Tuning a nanobody against a Sphingobacteriaceae phosphoesterase

A surface of helices and loops, with charges of both signs beside exposed backbone, poses a chemical problem: a binder must cover it without leaving buried polar groups unpartnered. Here that surface belongs to a calcineurin-like phosphoesterase domain-containing protein from Sphingobacteriaceae, possibly one domain of it, and the binder is a nanobody (VHH). Every structure and outcome below comes from prediction, with no binding measured.

Target sequence: MKKALFCGVFLLFAFGCNSDEYSPNQVFNRNTEKDVNAREITSLPQKPVGTPIKIVISGDTQRSYKEAIAFVNHVNTRSDIDFVILNGDISDFGLLSEFESILKIYNGLKVPFISIIGNHDLVANGRAIYERMFGPLNFTFNYAGVRFVCHDTNGREYNFNGTTPNLTWLKNNFKLNSETTHLVAISHVPPTDGDFDPALVNPYENLFNQTPGLIASIHSHRHGKLETHYQHGKGIPFLITNAIVNSAYTILNIKNGQINAEEINF

Starting nanobody: QVKLEESGGGLVQAGGSLRLSCAASGSTSNIITMGWFRQAPGKEREFVADIILLRGFPYYADSVKGRFTIYRDNYKNTVYLQMNSLKPEDTAVYYCNAEDRLTGKQYWGQGTQVTVSS

Predicted complex (target, then binder):
Amino acid sequence: MKKALFCGVFLLFAFGCNSDEYSPNQVFNRNTEKDVNAREITSLPQKPVGTPIKIVISGDTQRSYKEAIAFVNHVNTRSDIDFVILNGDISDFGLLSEFESILKIYNGLKVPFISIIGNHDLVANGRAIYERMFGPLNFTFNYAGVRFVCHDTNGREYNFNGTTPNLTWLKNNFKLNSETTHLVAISHVPPTDGDFDPALVNPYENLFNQTPGLIASIHSHRHGKLETHYQHGKGIPFLITNAIVNSAYTILNIKNGQINAEEINF
Amino acid sequence: QVKLEESGGGLVQAGGSLRLSCAASGSTSNIITMGWFRQAPGKEREFVADIILLRGFPYYADSVKGRFTIYRDNYKNTVYLQMNSLKPEDTAVYYCNAEDRLTGKQYWGQGTQVTVSS
Repeated sequence: MKKALFCGVFLLFAFGCNSDEYSPNQVFNRNTEKDVNAREITSLPQKPVGTPIKIVISGDTQRSYKEAIAFVNHVNTRSDIDFVILNGDISDFGLLSEFESILKIYNGLKVPFISIIGNHDLVANGRAIYERMFGPLNFTFNYAGVRFVCHDTNGREYNFNGTTPNLTWLKNNFKLNSETTHLVAISHVPPTDGDFDPALVNPYENLFNQTPGLIASIHSHRHGKLETHYQHGKGIPFLITNAIVNSAYTILNIKNGQINAEEINF
Repeated sequence: QVKLEESGGGLVQAGGSLRLSCAASGSTSNIITMGWFRQAPGKEREFVADIILLRGFPYYADSVKGRFTIYRDNYKNTVYLQMNSLKPEDTAVYYCNAEDRLTGKQYWGQGTQVTVSS
């Protein structure tokens, strides 16, 4: 029983033999946090549909622990933030010790935080560790009438094999329901970056621009000042945000189906 | 509406210990932090400690770090302040505080007296 399931899981995820054989008590003990995204999503306050939303978003902490502490302190001085998005690369090498260290820092945020998978988080055995600690790589949640569609765009980490981003999953999850009026997509690698699967750039952007109610796509990864990309100069904005390593985050304001972004340096 | 009920104050000798508790009741689902402020006669109310209820993450004023410990119960509606190595300058009325994230409203208890004698 144990051998078949373990070997199947580990072989499918391209790890050595299985993660619990390498130091199971030191990798996953009873005090190791798990299901962090589900915990944080469940803790979101109840806000009426259509109420303005203000979100902090930044990515690429990696091992910038001093900057992460400063980020937490700066965000905690604000009284108007609904939640934080940690938009990928909260680790540098996908190590359990890195994920645990950064969680100790981000657990100091007074508002909920939700993590998105980045390309550095997928290094080595990082996917298995991340999925256990944070949850699925592709997921959705609703807040104040907006459906957030969070997904994996780290195509280079899959050798550009055409699976990532998963366009079928995105199409199935870009649907509004009775409690949502707008969509916002969030992922780490933008379609303009060389680490995005080049065969998927056009179908991804076409899908986004053809999706009713989708108002923006939010990305990070590039470690530069806030910039906006449009497919062929039109359609929805693809926002590419700065990084915690650069002591920056972005405030996203969502109101009446409109999105506004402002970069904050701390 | 949120109501806060403190208990555990009293008189103690320097070097001694006390444990304060604060129970929250009412509409508590949006309370993000609970904690303690204190006010000595003729002084402004000052922060002592609080805890982020969701994660149990504590914050402390510098003057109490290493001596005071804040923690929450399993149901996240009661917080405790364990005060060790008490000093006469810890003498104050201690007020429980809670912050509601949805409204921005802060709630205060009635206060409990802590007196530390030399």

Numbering runs sequentially along each chain, without an antibody scheme. All edits are in the nanobody's binding loops, CDR1 to CDR3. Each variant is made from the current lead and compared with it, beginning with the starting design.

1. What happens with I32G in CDR1 and R101A in CDR3? Result: Predicted affinity falls sharply, and the starting design remains the lead. There, binder Arg101 rests against target Pro45 and Pro112 and hydrogen-bonds to the Asp82 backbone, while binder Ile32 only grazes target Lys110. Alanine lacks arginine's reach and donors, and glycine may loosen CDR1. Either could matter, and the variant has no reliable pose to inspect.

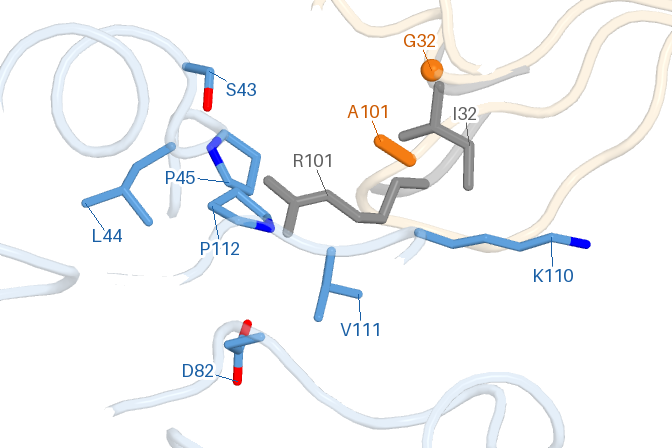
R101A and I32G laid onto the lead's pose near target Pro45, Asp82, Lys110 and Pro112, with old side chains gray, new ones orange and target residues blue. Each close-up shows one of several predicted models, with close polar atoms joined by dashes; the text counts only contacts that most of the models share.

2. How does I52W in CDR2 fare alongside L102H in CDR3? Result: The variant ranks far worse and is dropped. Binder Ile52 lies against target Gly108 and Lys110, whereas binder Leu102 just brushes target Gln46 and Lys47. Tryptophan may be too bulky for the first site, but the variant cannot be placed with confidence, and the histidine may contribute.

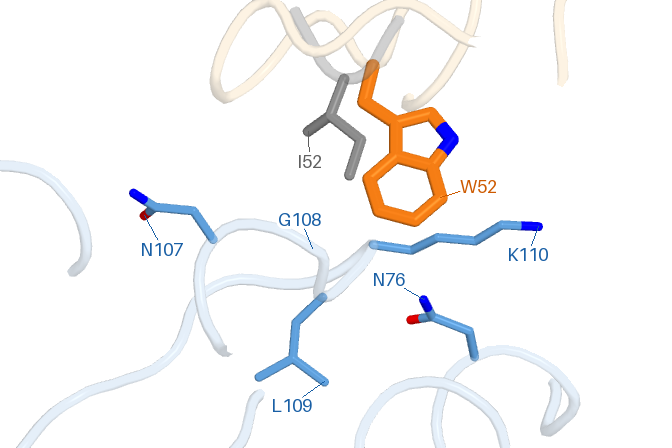
I52W beside target Gly108 and Lys110.

3. What follows from L54V and R55K, neighbors in CDR2? Result: The variant ranks worse, so the lead stands. Binder Arg55 forms a salt bridge with target Glu40, hydrogen-bonds to the backbones of Asn107, Leu109 and Val111, and packs against Arg39, Asn107 and Phe113, despite sharing Arg39's charge. Lysine keeps only the salt bridge and the Val111 bond. The pose also changes, with binder residue 54 moving from target Ser43 to Gly108 and Lys110. Lysine's single amino group probably cannot replace arginine's broad array of donors, though the valine's effect is not separated.

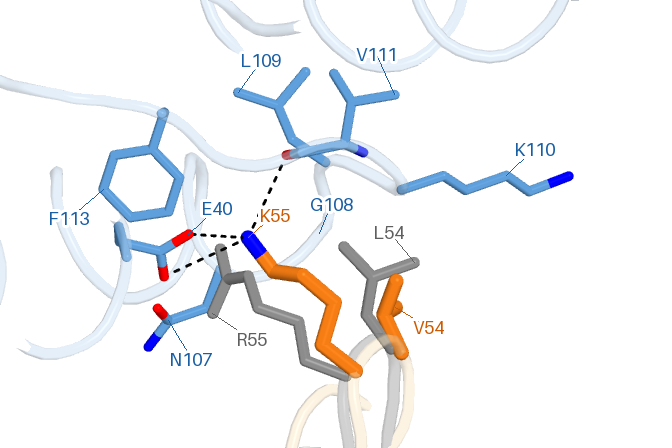
R55K and L54V near target Glu40, Gly108, Lys110 and Val111, with the old binder laid onto the new pose.

4. What do I52T in CDR2 and R101S in CDR3 do together? Result: A steep fall in predicted affinity leaves the lead unchanged, and no dependable pose emerges. Threonine puts a smaller, polar group where binder Ile52 covers target Gly108 and Lys110. Serine can hydrogen-bond but is probably too short to reach the target's Asp82 backbone as binder Arg101 does.

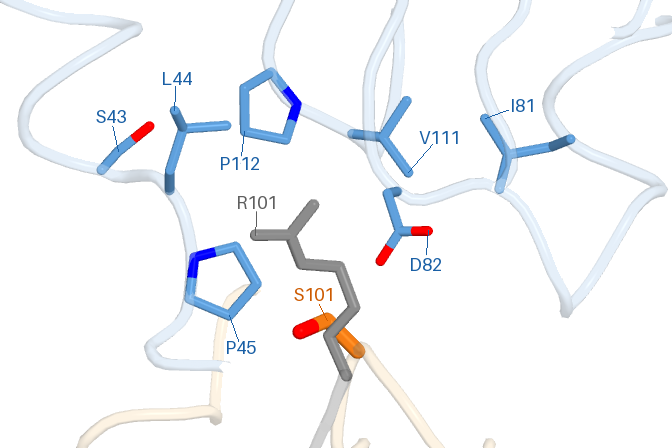
R101S laid onto the lead's pose near target Pro45, Asp82 and Pro112.

5. What is the effect of I32Q in CDR1 with Y59Q in CDR2? Result: Predicted affinity falls, and neither edit is kept. Binder Tyr59 lies against target Gly108 and hydrogen-bonds to its backbone and to Asn76; glutamine here makes no lasting contact. Binder Arg101 also loses its bond to target Asp82. Binder Gln32 now packs against target Lys110 and binder Glu99 gains a salt bridge to it, but these gains apparently do not cover the losses.

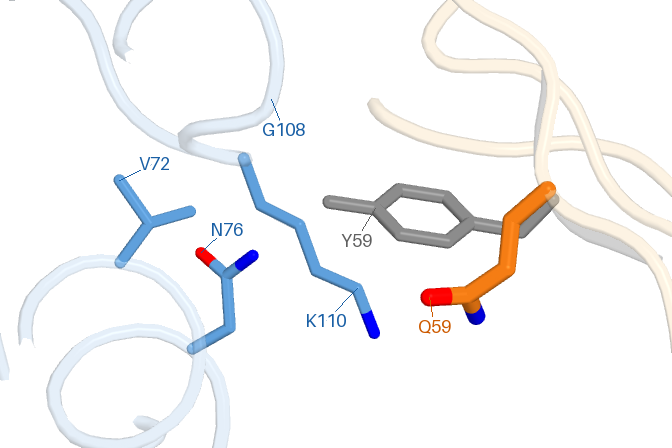
Y59Q near target Asn76, Gly108 and Lys110.

6. Where do N30S in CDR1 and L102F in CDR3 leave the design? Result: It ranks about level, and the lead stays. Serine gives up binder Asn30's faint contact with target Pro45 and Gln46, while the new phenylalanine settles against Pro45. Binder Leu54 gains packing on target Pro112 and binder Glu99 pairs with target Lys110, but binder Arg55 stops packing against target Arg39. Additional contacts do not necessarily improve a prediction.

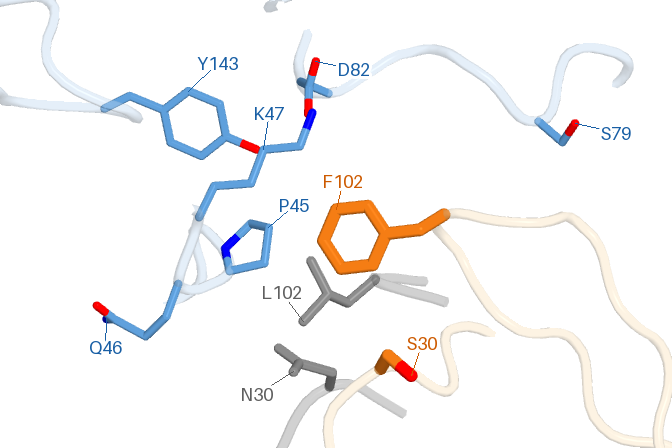
L102F and N30S near target Pro45, Gln46 and Lys47.

7. How does the design respond to I32G in CDR1 plus F57E in CDR2? Result: It ranks far worse, without a trustworthy pose, and is set aside. Binder Phe57 covers target Asn107 and Gly108 at the end of a helix. Glutamate replaces that flat, nonpolar face with a charge that is costly to bury. This is a plausible cause, but I32G has now appeared in two steep declines and may share responsibility.

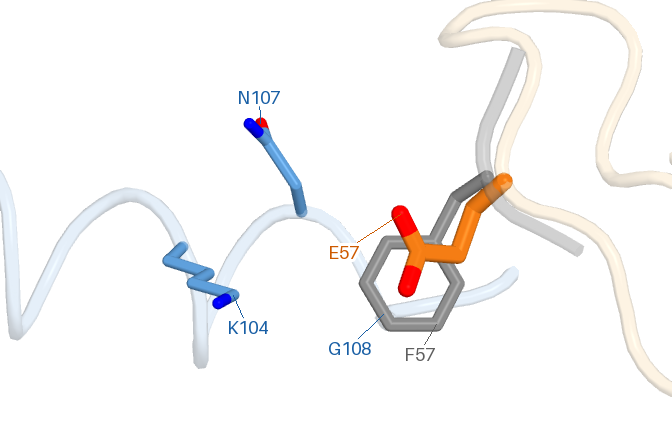
F57E near target Lys104, Asn107 and Gly108.

8. What comes of R55Y and Y59N, both in CDR2? Result: Predicted affinity drops heavily, and the lead holds. The variant's placement is uncertain, so the explanation rests on what is removed. Tyrosine cannot reproduce binder Arg55's salt bridge with target Glu40 or its spread of backbone bonds. Asparagine lacks the ring that binder Tyr59 lays on target Gly108.

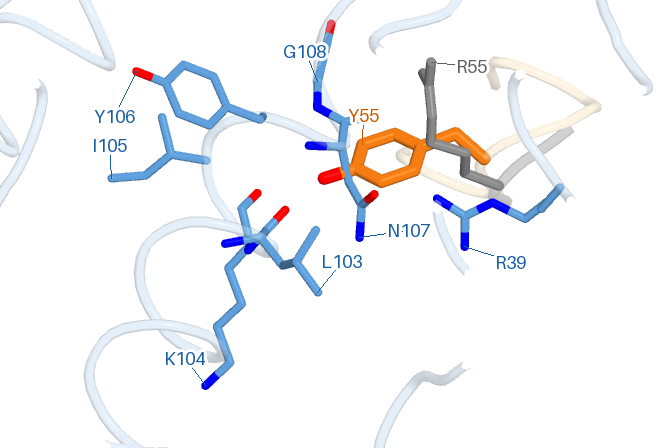
R55Y laid onto the lead's pose near target Arg39, Asn107 and Gly108.

9. What happens when CDR3 takes D100E and L102P? Result: Predicted affinity rises, and this variant becomes the current lead. Binder Pro102 packs against target Pro45, Lys47 and Asp82, where leucine made only glancing contact; binder residue 100 has no stable contact before or after. Binder Arg101 leaves target Pro45, Asp82 and Pro112 and bonds to the Arg78 backbone. Binder Asn30 gains packing on target Pro45 and a bond to the Gln46 backbone. Proline may hold CDR3 in a better-fitting shape, although the glutamate could also influence the loop.

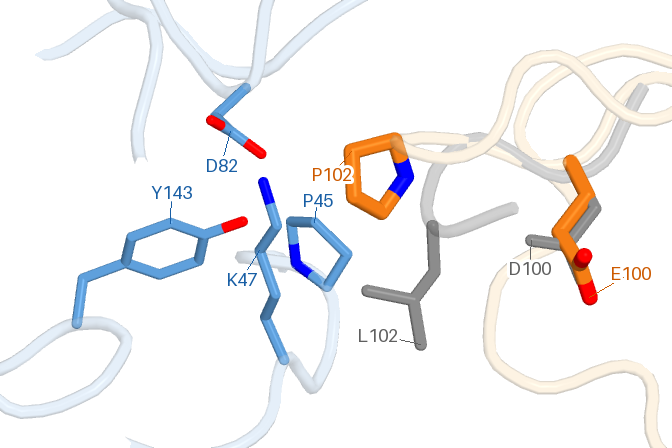
L102P and D100E near target Pro45, Lys47 and Asp82, with the old binder laid onto the new pose.

10. How do D50I and G56N in CDR2 compare with the current lead? Result: The variant ranks better, and both edits are carried forward. Binder Asp50's salt bridge with target Lys110 gives way to a light touch from isoleucine, and binder Tyr59 loses its bond to target Asn76. Binder residue 56 makes no persistent contact as glycine or asparagine. The contacts do not explain the gain.

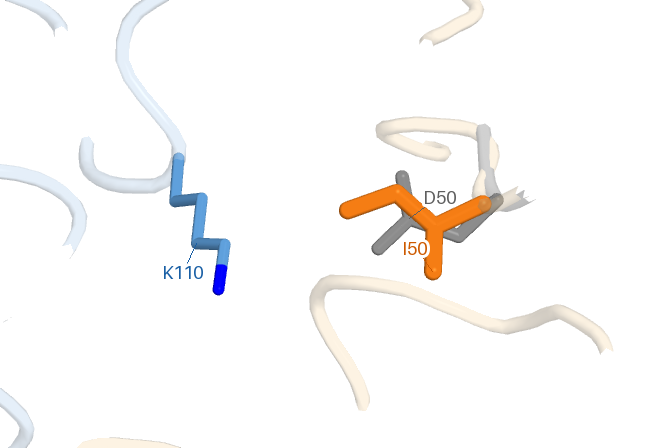
D50I beside target Lys110.

11. What is the outcome of R55Q in CDR2 with R101F in CDR3? Result: Predicted affinity falls a long way, and the lead from variant 10 remains. Binder Arg101 now bonds to the backbones of target Arg78 and Ile81 and packs against Ser79 and Val111; phenylalanine has no side-chain donors for such bonds. Glutamine has donors, but lacks binder Arg55's length and its charge for target Glu40. No convincing pose is found, and either loss could be responsible.

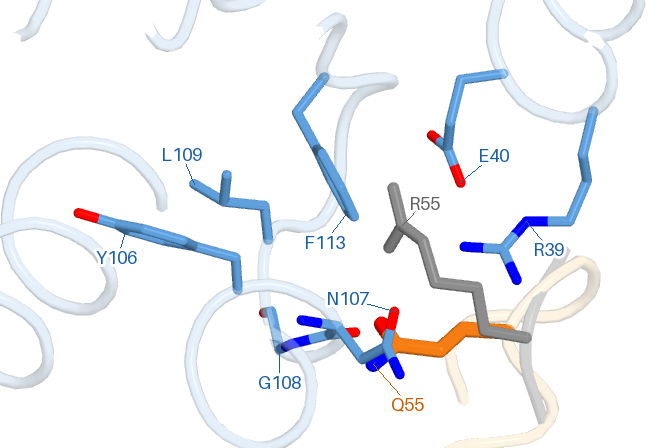
R55Q laid onto the lead's pose near target Arg39, Glu40, Asn107 and Leu109.

12. What do I32V in CDR1 and Q106H in CDR3 bring? Result: The variant ranks better and takes over as the current lead. Binder residue 32 packs against target Lys110 both before and after, and binder residue 106 makes no regular contact in either form. Binder Arg101 trades its backbone bond with target Ile81 for one with Asn76, while binder Pro102 leaves target Lys47 and gains packing on Asp80 and Asp82. The benefit may come indirectly through this resettling of CDR3, but cannot be assigned to one edit.

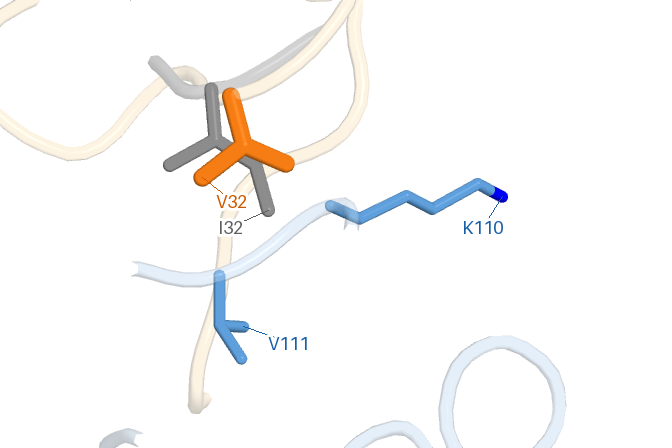
I32V beside target Lys110 and Val111.

13. What happens with L54V and F57I in CDR2? Result: The variant ranks far worse and is discarded. Valine still packs against target Ser43, as binder Leu54 does. Isoleucine, however, only skims target Asn107, where binder Phe57 covers both Asn107 and Gly108. This suggests that the site needs a broad, flat face as well as hydrophobicity, although L54V also appears in a poorer variant earlier and cannot be cleared.

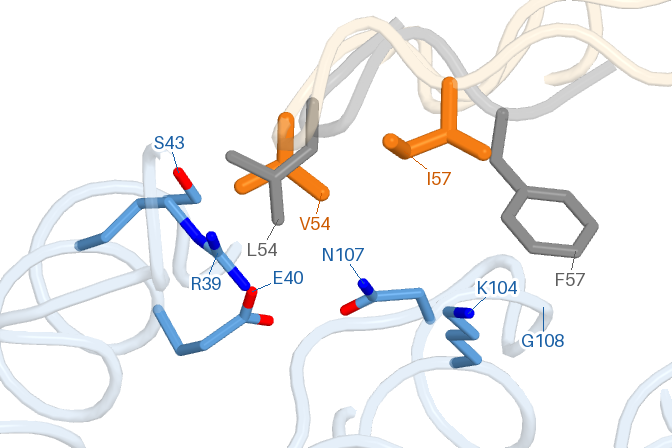
L54V and F57I near target Ser43, Asn107 and Gly108.

14. How does Y59N in CDR2 fare with R101W in CDR3? Result: Predicted affinity is much lower, so the lead is retained. Asparagine removes binder Tyr59's ring and is probably too short for its bond to the target's Gly108 backbone. Tryptophan avoids binder Arg101's like-charge approach to target Lys110, but its rigid ring and single donor seem ill suited to bridging the Asn76 and Arg78 backbones. The pose is too uncertain to check either idea.

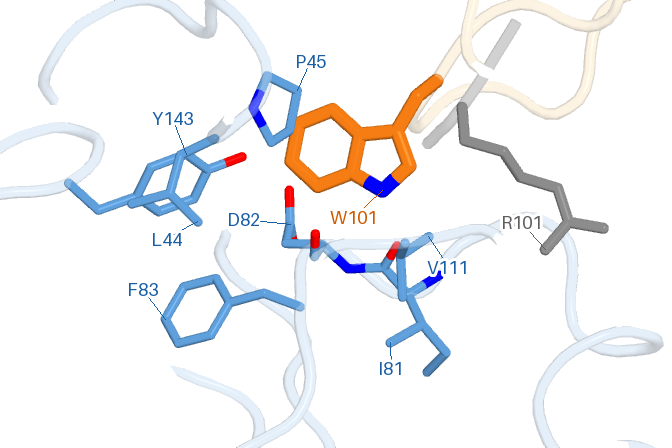
R101W laid onto the lead's pose near target Pro45, Ile81, Asp82 and Val111.

15. What follows from R55Y in CDR2 and P102S in CDR3? Result: The variant ranks far worse, with no credible pose, and the lead is unchanged. Tyrosine again removes the charge and most donors of binder Arg55. Serine replaces the ring that binder Pro102 presses against target Pro45, Asp80 and Asp82, and probably makes CDR3 more flexible.

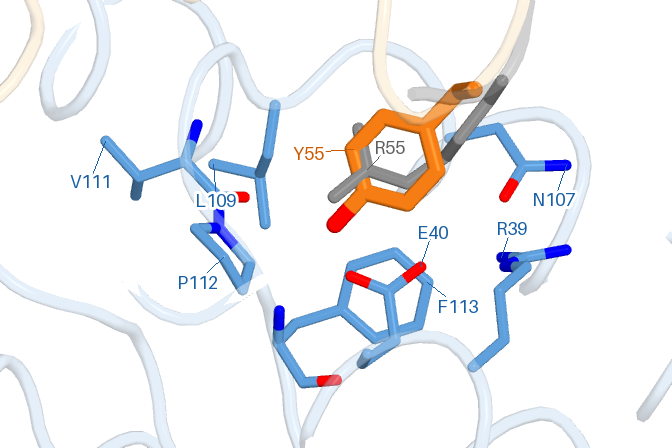
R55Y laid onto the lead's pose near target Glu40, Asn107, Leu109 and Val111.

The best design overall is variant 12, which carries I32V, D50I, G56N, D100E, L102P and Q106H. It ranks far better than the start, and its interface is predicted with confidence.

Final nanobody: QVKLEESGGGLVQAGGSLRLSCAASGSTSNIVTMGWFRQAPGKEREFVAIIILLRNFPYYADSVKGRFTIYRDNYKNTVYLQMNSLKPEDTAVYYCNAEERPTGKHYWGQGTQVTVSS

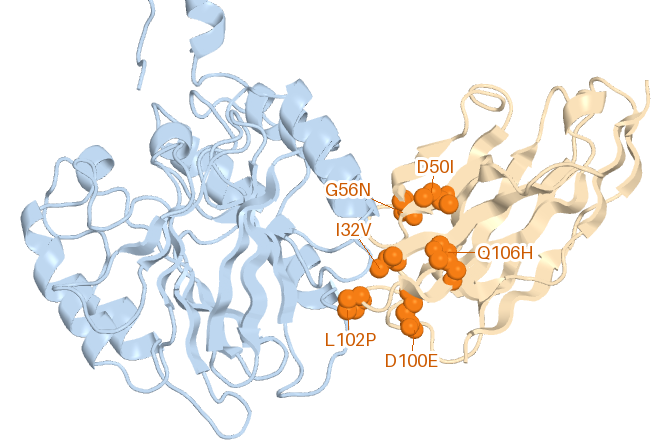
The whole final complex, with the target pale blue, the binder pale orange and side chains that differ from the start as orange spheres.

What does this target want from a binder? Since every edit comes paired, the lessons for individual positions are inferences. The predictions favor arginines at binder positions 55 and 101, whose long side chains can bond to several target backbone groups. Arg55 pairs with target Glu40 and reaches Asn107, Leu109 and Val111; Arg101 reaches target Asn76 and Arg78. Every variant replacing either ranks worse, even though each has a positive target residue nearby.

Around target Asn107 and Gly108, the predictions favor the aromatic faces of binder Phe57 and Tyr59, with Ile52 alongside and Leu54 against target Ser43. Target Lys110 is met by binder Val32, Thr33 and Ile52 and a salt bridge from Glu99; the bridge from binder position 50 appears dispensable. Binder Pro102 suits target Pro45, Asp80 and Asp82, flanked by bonds from binder Asn30 and the Gly104 backbone to the backbones of target Gln46 and Ser79, respectively.

The predictions argue against replacing either arginine or either aromatic ring, against tryptophan or threonine at binder position 52, and against valine at 54 or glycine at 32. They favor keeping the central contacts intact and adjusting the residues around them.